Researcher: The target is a MIP18 family-like domain-containing protein from Thermococcus, possibly just one domain of it. The site spans helices, a strand and nearby loops, and the binder is a nanobody.

Target sequence: MNAEEIYDRLRRVNEPITEMDIVSLGLVERVTVDEDGVKIYLRLAEGIRHPFQNALSWPVRWRIVRDVVKALDDVPKLEILEARNLTRYYPEED

Starting nanobody: QVQLQESGGGLVQAGSSLRLACAATGSSFEVLLMGWYRQAPGKQRGMVAIIFSSGKIIYADSVKGRFTISRDNAKNTVYLQMNSLKPEDTATYYCHALILHKNENVAYHEAYWGQGTQVTVSS

The predicted pose of the binder on its target:
Amino acid sequence: MNAEEIYDRLRRVNEPITEMDIVSLGLVERVTVDEDGVKIYLRLAEGIRHPFQNALSWPVRWRIVRDVVKALDDVPKLEILEARNLTRYYPEED
Amino acid sequence: QVQLQESGGGLVQAGSSLRLACAATGSSFEVLLMGWYRQAPGKQRGMVAIIFSSGKIIYADSVKGRFTISRDNAKNTVYLQMNSLKPEDTATYYCHALILHKNENVAYHEAYWGQGTQVTVSS
Repeated sequence: MNAEEIYDRLRRVNEPITEMDIVSLGLVERVTVDEDGVKIYLRLAEGIRHPFQNALSWPVRWRIVRDVVKALDDVPKLEILEARNLTRYYPEED
Repeated sequence: QVQLQESGGGLVQAGSSLRLACAATGSSFEVLLMGWYRQAPGKQRGMVAIIFSSGKIIYADSVKGRFTISRDNAKNTVYLQMNSLKPEDTATYYCHALILHKNENVAYHEAYWGQGTQVTVSS
């Protein structure tokens, strides 16, 4: 599955307050696909300006990460990272 | 590559109206959102109005009821109708777009800004 297909699948994931998809909200900064796996870079931490000026709360972040994992449950070697500081949301500890 | 071109600024008296326009041009691209930000001297750039590809619209509280954003998809152009202008609306107004770039290995979005157009509202 290529980066375009993964990005389009992420449109199934909504931000729970606005009920808009995370792609349209600009919350998905980058998707990369290579031989080592799929990386999803999300902008959920403080400093998100568009369209919101506040960081998403932890319950909202956790909900988005969970829903991304479900939407990509057929993708091997999935990582989900915070775009601002590169901390890993998924998988948890290695 | 994408370029944003604003037009429509100027000097007007309080209570007047202006209409800003911003056209997006360039090679093949997908727009996630477009909108307007403004910056007055000594202040940070702040959101004024955003229209998403879905058609949803968000306004800053300070402009609700006075400003209206709209889009012409055929021209890749957004408009900001500014009514009942106040001196505190004086600022440089910037067009903003969030553009999605995709290929088989990478998909990412990138922010684009116009050069800005001055709006000055005198008492």

Modeller: Numbering runs sequentially along each chain, not by an antibody scheme. All structures and changes in binding here come from computation, not measurement. Initially, the binder's CDR3 pairs backbone to backbone with the target strand from Glu29 to Val33, while CDR2 lies against the target's Met20 and Pro51.

Researcher: What does mutating the binder's Leu32 to Phe do?

Modeller: This CDR1 leucine grazes the target's Arg11, Val23 and Ser24. The mutation is predicted to be damaging, and the candidate has no reliable placement. The ring may be too bulky here.

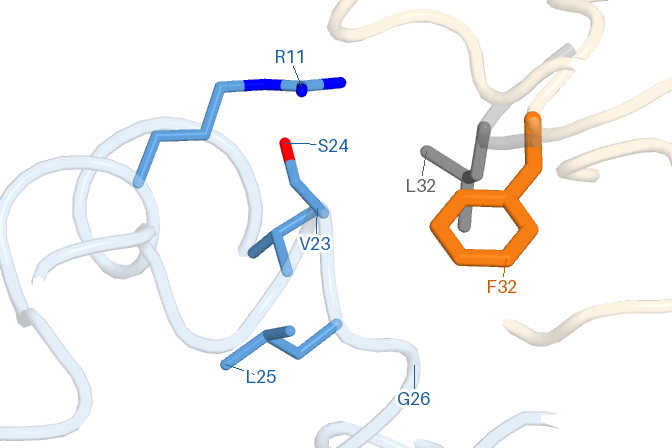
Leu32 to Phe near target Arg11, Val23 and Ser24, with the old side chain gray, the new one orange and target residues blue. Throughout, dashed lines are the polar contacts of just the one model drawn; the text follows the consensus of the predictions, so the two can differ.

Researcher: And Ala107 to Val, in CDR3?

Modeller: The alanine rests against target Ala3 and Tyr7 and makes a backbone hydrogen bond with Val31. Valine brings a predicted gain and enters the working design. It keeps those contacts and adds target Glu4, although binder Lys102 loses its salt bridge to Asp8. Valine suits strands and probably fills the space beside the helix better.

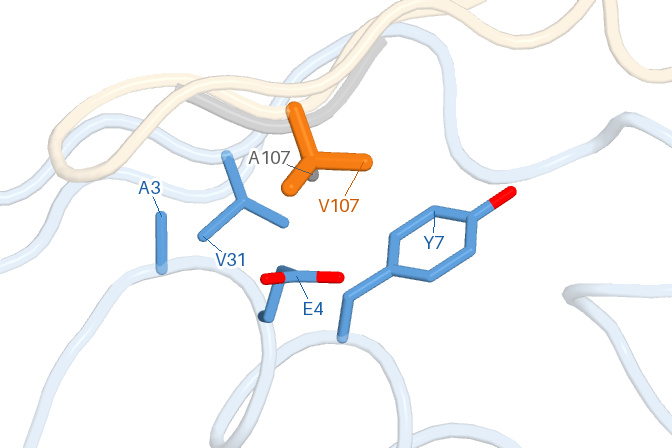
Ala107 to Val beside target Ala3, Glu4, Tyr7 and Val31.

Researcher: What about Asn105 to Gln with Val106 to Trp?

Modeller: In CDR3, Asn105 bonds backbone to backbone with target Val33, and Val106 leans on Thr32. The pair is computed to be strongly unfavorable. Both contacts survive, but the binder shifts, and its Tyr37 and His109 lose hydrogen bonds to the backbone of target His50 and Gly26, respectively. Added bulk may be responsible, though neither mutation is isolated.

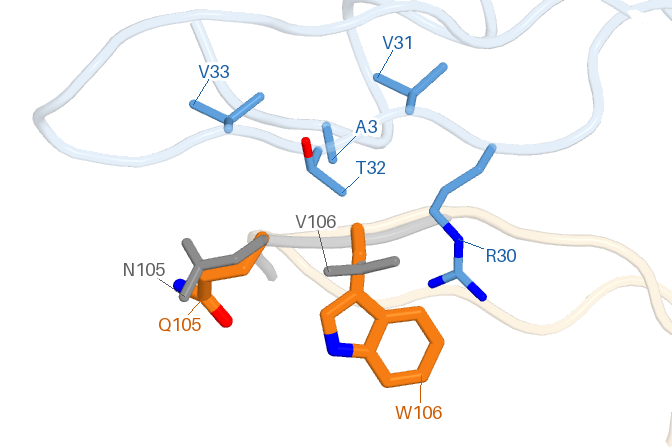
Asn105 to Gln and Val106 to Trp near target Thr32 and Val33.

Researcher: How does Lys102 to Leu with Tyr108 to Gln fare?

Modeller: Within CDR3, Lys102 now forms a salt bridge with target Glu4, and Tyr108 lies against Arg30. The candidate underperforms badly in silico, with no dependable binding arrangement. Losing the charge, the ring or both could matter.

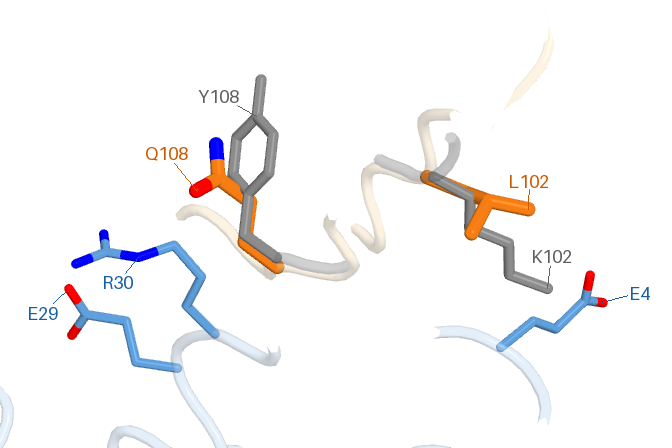
Lys102 to Leu and Tyr108 to Gln near target Glu4, Glu29 and Arg30.

Researcher: Suppose Leu32 goes to Ile and Phe52 to Lys?

Modeller: Leu32 brushes target Tyr7 and Val23, while the binder's Phe52, in CDR2, nestles against Met20, Ser24, Leu25 and Pro51. The result is a large predicted loss, with the placement uncertain. A charge on that mostly hydrophobic patch is a plausible cause, but isoleucine may contribute.

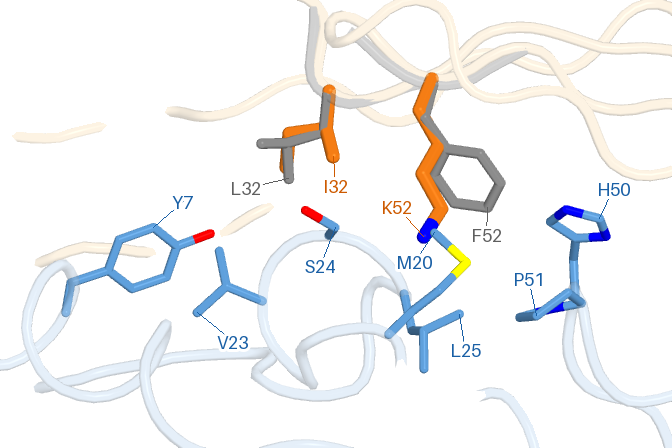
Leu32 to Ile and Phe52 to Lys, overlaid on the earlier pose, near target Met20, Val23, Leu25 and Pro51.

Researcher: What of Ser54 to Thr with Asn103 to Gly?

Modeller: Ser54, in CDR2, has no consistent target contact, and Asn103, in CDR3, just reaches target Ala3. Together the mutations are predicted to be beneficial, so both join the working design. Thr54 skims target Met20 and Ser24, Gly103 has no stable contact, and binder Phe52 loses Ser24. These contacts hardly explain the gain. Glycine might ease the loop's turn, but neither mutation can be credited alone.

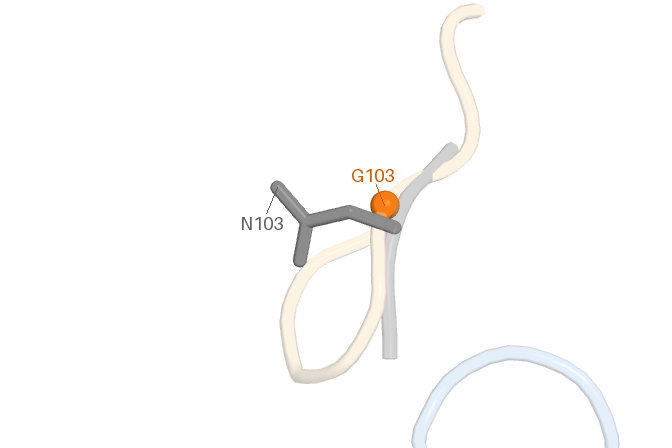
Asn103 to Gly, with no target residue close enough to draw.

Researcher: And Val106 to Ile?

Modeller: The valine now touches target Arg30 and Thr32. Isoleucine is predicted to be neutral, so valine stays. The contacts are the same, suggesting that the extra carbon finds little to do.

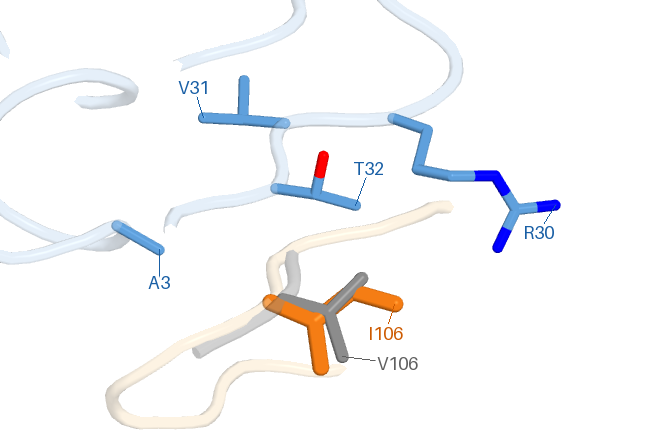
Val106 to Ile beside target Arg30 and Thr32.

Researcher: What happens with Leu98 to Glu?

Modeller: This CDR3 leucine lightly contacts target Gly26, Arg49 and His50. Glutamate is predicted to be deleterious. It forms a salt bridge with target Arg43, while binder Lys102 loses its bridge to Glu4. The new pairing may not repay the cost of stripping water from a carboxylate.

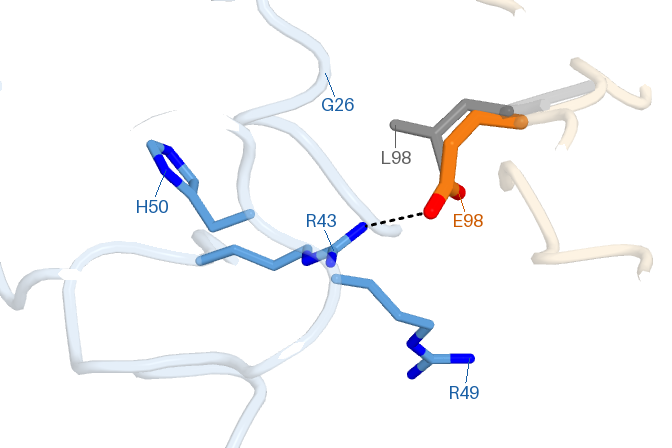
Leu98 to Glu among target Gly26, Arg43, Arg49 and His50.

Researcher: How about Tyr108 to Arg?

Modeller: The tyrosine sits against target Arg30. Arginine is predicted to be tolerated, without improving on the working design. It keeps that contact despite the like charges, perhaps because arginines can stack. The bridge from binder Lys102 to target Glu4 disappears.

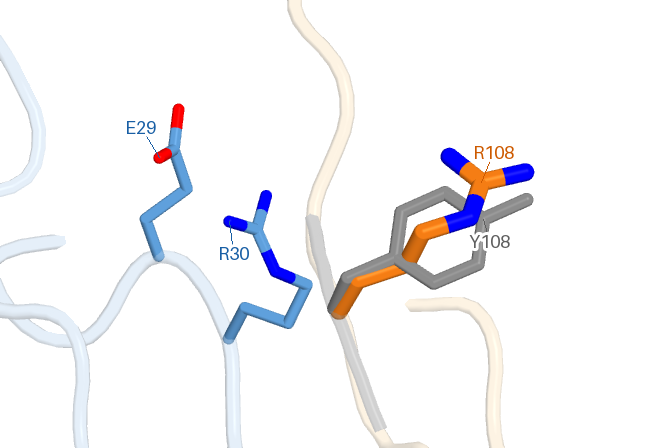
Tyr108 to Arg beside target Glu29 and Arg30.

Researcher: And Tyr108 to His, at that same contact with target Arg30?

Modeller: Computed binding is essentially unchanged, so tyrosine remains. Histidine also meets Arg30, while binder Phe52 regains target Ser24 and Lys102 loses its bridge. Several flat side-chain groups seem to serve here.

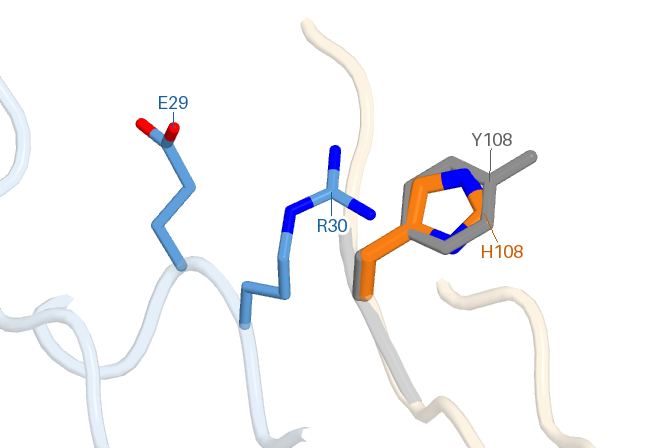
Tyr108 to His beside target Glu29 and Arg30.

Researcher: What does His109 to Trp do?

Modeller: This CDR3 histidine hydrogen-bonds to the backbone of target Gly26 and Val28, lies against Gly26 and Glu29, and pairs its own backbone with Glu29. Tryptophan outperforms it in silico and is carried forward. All those contacts persist, and the larger ring reaches target Arg43, probably adding useful packing while still offering an NH donor. Binder Lys102 again loses its bridge, which therefore seems dispensable.

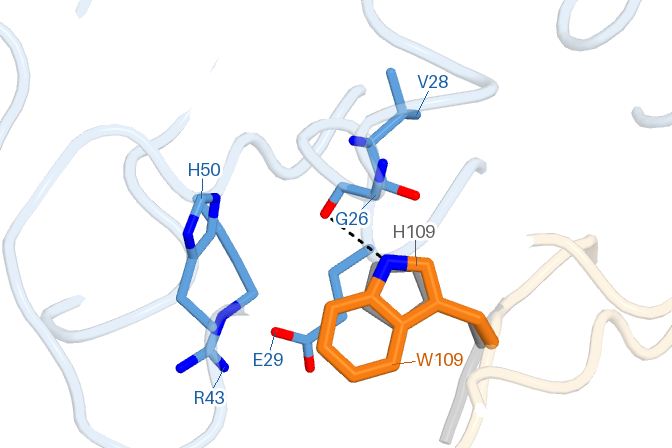
His109 to Trp among target Gly26, Val28, Glu29 and Arg43.

Researcher: What about Lys102 to Asn with Trp109 to Tyr?

Modeller: Lys102 still rests against target Glu4, and Trp109 holds the contacts just described. The combination is predicted to be severely damaging, and no trustworthy pose emerges. Tyrosine lacks the ring NH and asparagine shortens the reach toward Glu4, so either could be responsible.

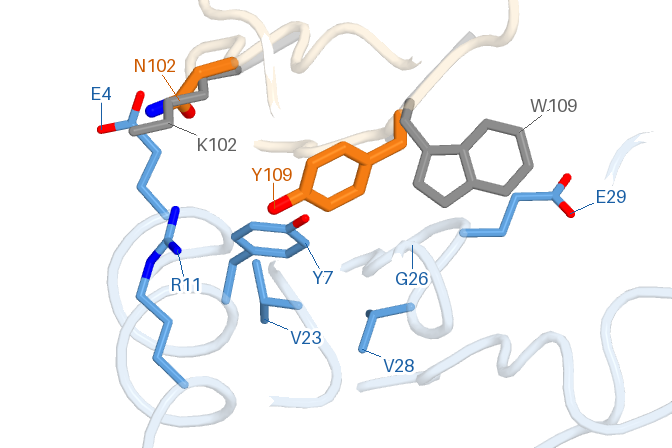
Lys102 to Asn and Trp109 to Tyr, overlaid on the earlier pose, near target Glu4, Gly26, Val28 and Glu29.

Researcher: And Leu32 to Arg with Val106 to Leu?

Modeller: Leu32 grazes target Tyr7, Val23 and Ser24, and Val106 contacts Thr32. This candidate shows a large predicted loss and cannot be placed reliably. Arginine may fit poorly near the target's Arg11, or leucine may suit the strand less than valine does.

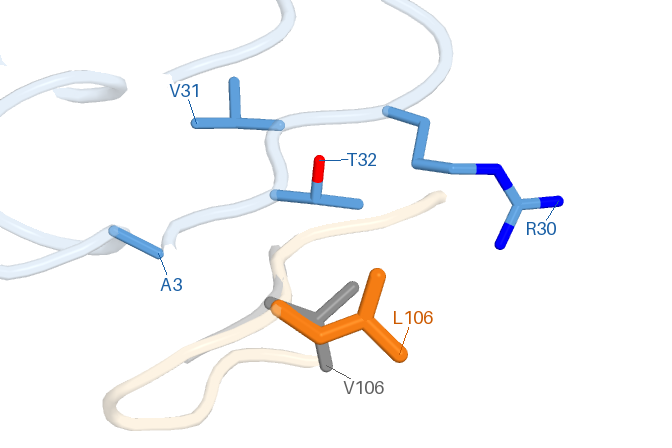
Val106 to Leu near target Arg30, Val31 and Thr32.

Researcher: How does Asn105 to Thr fare?

Modeller: Asn105 pairs with target Val33 through its backbone. The mutation is predicted to be neutral and is not kept. The bond persists, as it needs no particular side chain. Elsewhere, binder Trp113 gains contact with target Arg49, and binder Glu30 loses its salt bridge to Arg11.

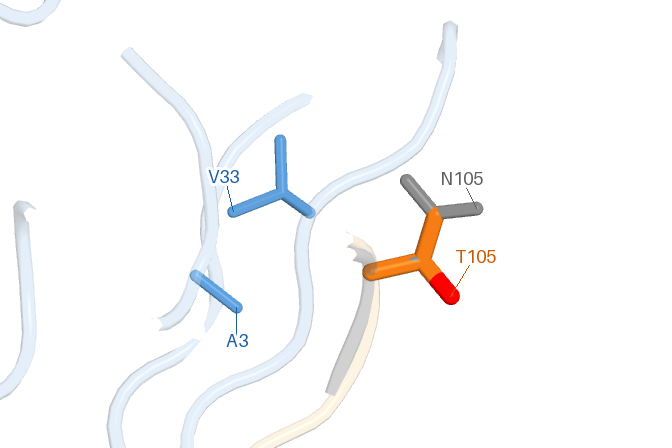
Asn105 to Thr near target Ala3 and Val33.

Researcher: What of His96 to Tyr with Tyr108 to Arg?

Modeller: His96, in CDR3, only brushes target Arg49, and Tyr108 lies against Arg30. The pair is computed to be highly unfavorable. The binder adopts a different pose, with Tyr96 touching and hydrogen-bonding to target Tyr7, and Arg108 against Asp34. Since Arg108 alone is tolerated in an earlier working design, Tyr96 is the likelier cause.

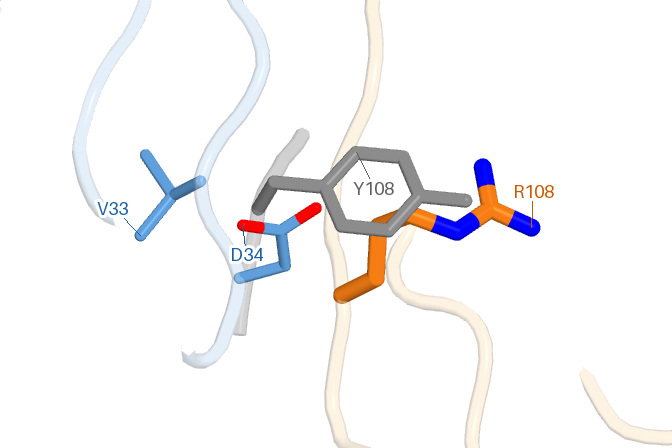
Tyr108 to Arg near target Val33 and Asp34, with the old binder overlaid on the new pose.

Researcher: And Trp109 to Leu?

Modeller: The tryptophan bonds to the backbone of target Gly26, Val28 and Glu29 and reaches Arg43. Leucine underperforms in silico. It touches Gly26, Val28 and Glu29 and keeps the backbone pairing, but loses Arg43 and the hydrogen bonds to Gly26 and Val28. Hydrophobic bulk alone appears insufficient.

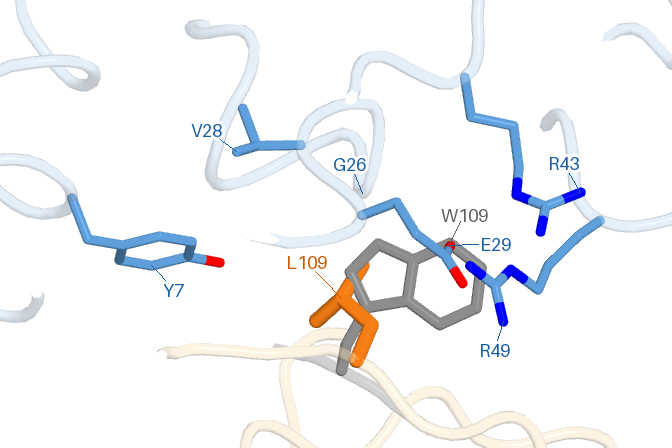
Trp109 to Leu among target Gly26, Val28, Glu29 and Arg43.

Researcher: Which design comes out best overall?

Modeller: The one combining Ser54 to Thr, Asn103 to Gly, Ala107 to Val and His109 to Trp. It far outperforms the start in silico, with a confidently predicted interface.

Final nanobody: QVQLQESGGGLVQAGSSLRLACAATGSSFEVLLMGWYRQAPGKQRGMVAIIFSTGKIIYADSVKGRFTISRDNAKNTVYLQMNSLKPEDTATYYCHALILHKGENVVYWEAYWGQGTQVTVSS

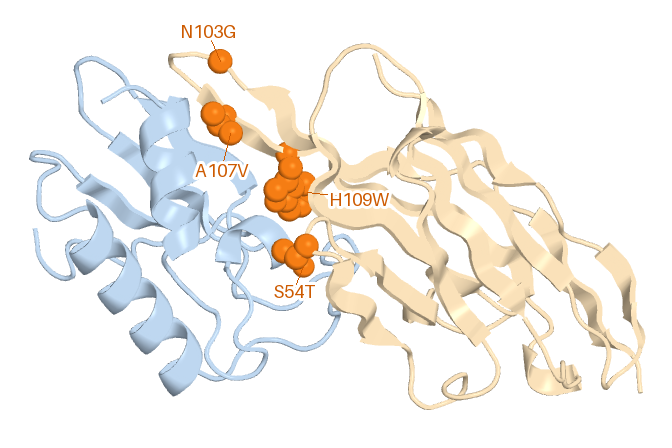
The final complex, with the target pale blue, the binder pale orange and side chains that differ from the start as orange spheres.

Researcher: So what does this target want from a binder?

Modeller: The predictions favor a CDR3 whose positions 105, 107 and 109 pair with the backbone of target Val33, Val31 and Glu29. They prefer valine at 107, against the target's first helix, and a large ring with an NH donor at 109. Binder positions 105, 106 and 108 accept modest substitutions, and Thr54 and Gly103 are favored as a pair. The modelled interface also rests on binder Phe52 against target Met20 and Leu25, Leu100 against Tyr7, Lys102 against Glu4, and Glu30 paired with Arg11.

The predictions disfavor phenylalanine at binder position 32, leucine at 109, and glutamate at 98 despite its salt bridge. Charge at 52, tyrosine at 96, tryptophan at 106 and replacing Lys102 also warrant caution, though that evidence comes only from paired mutations.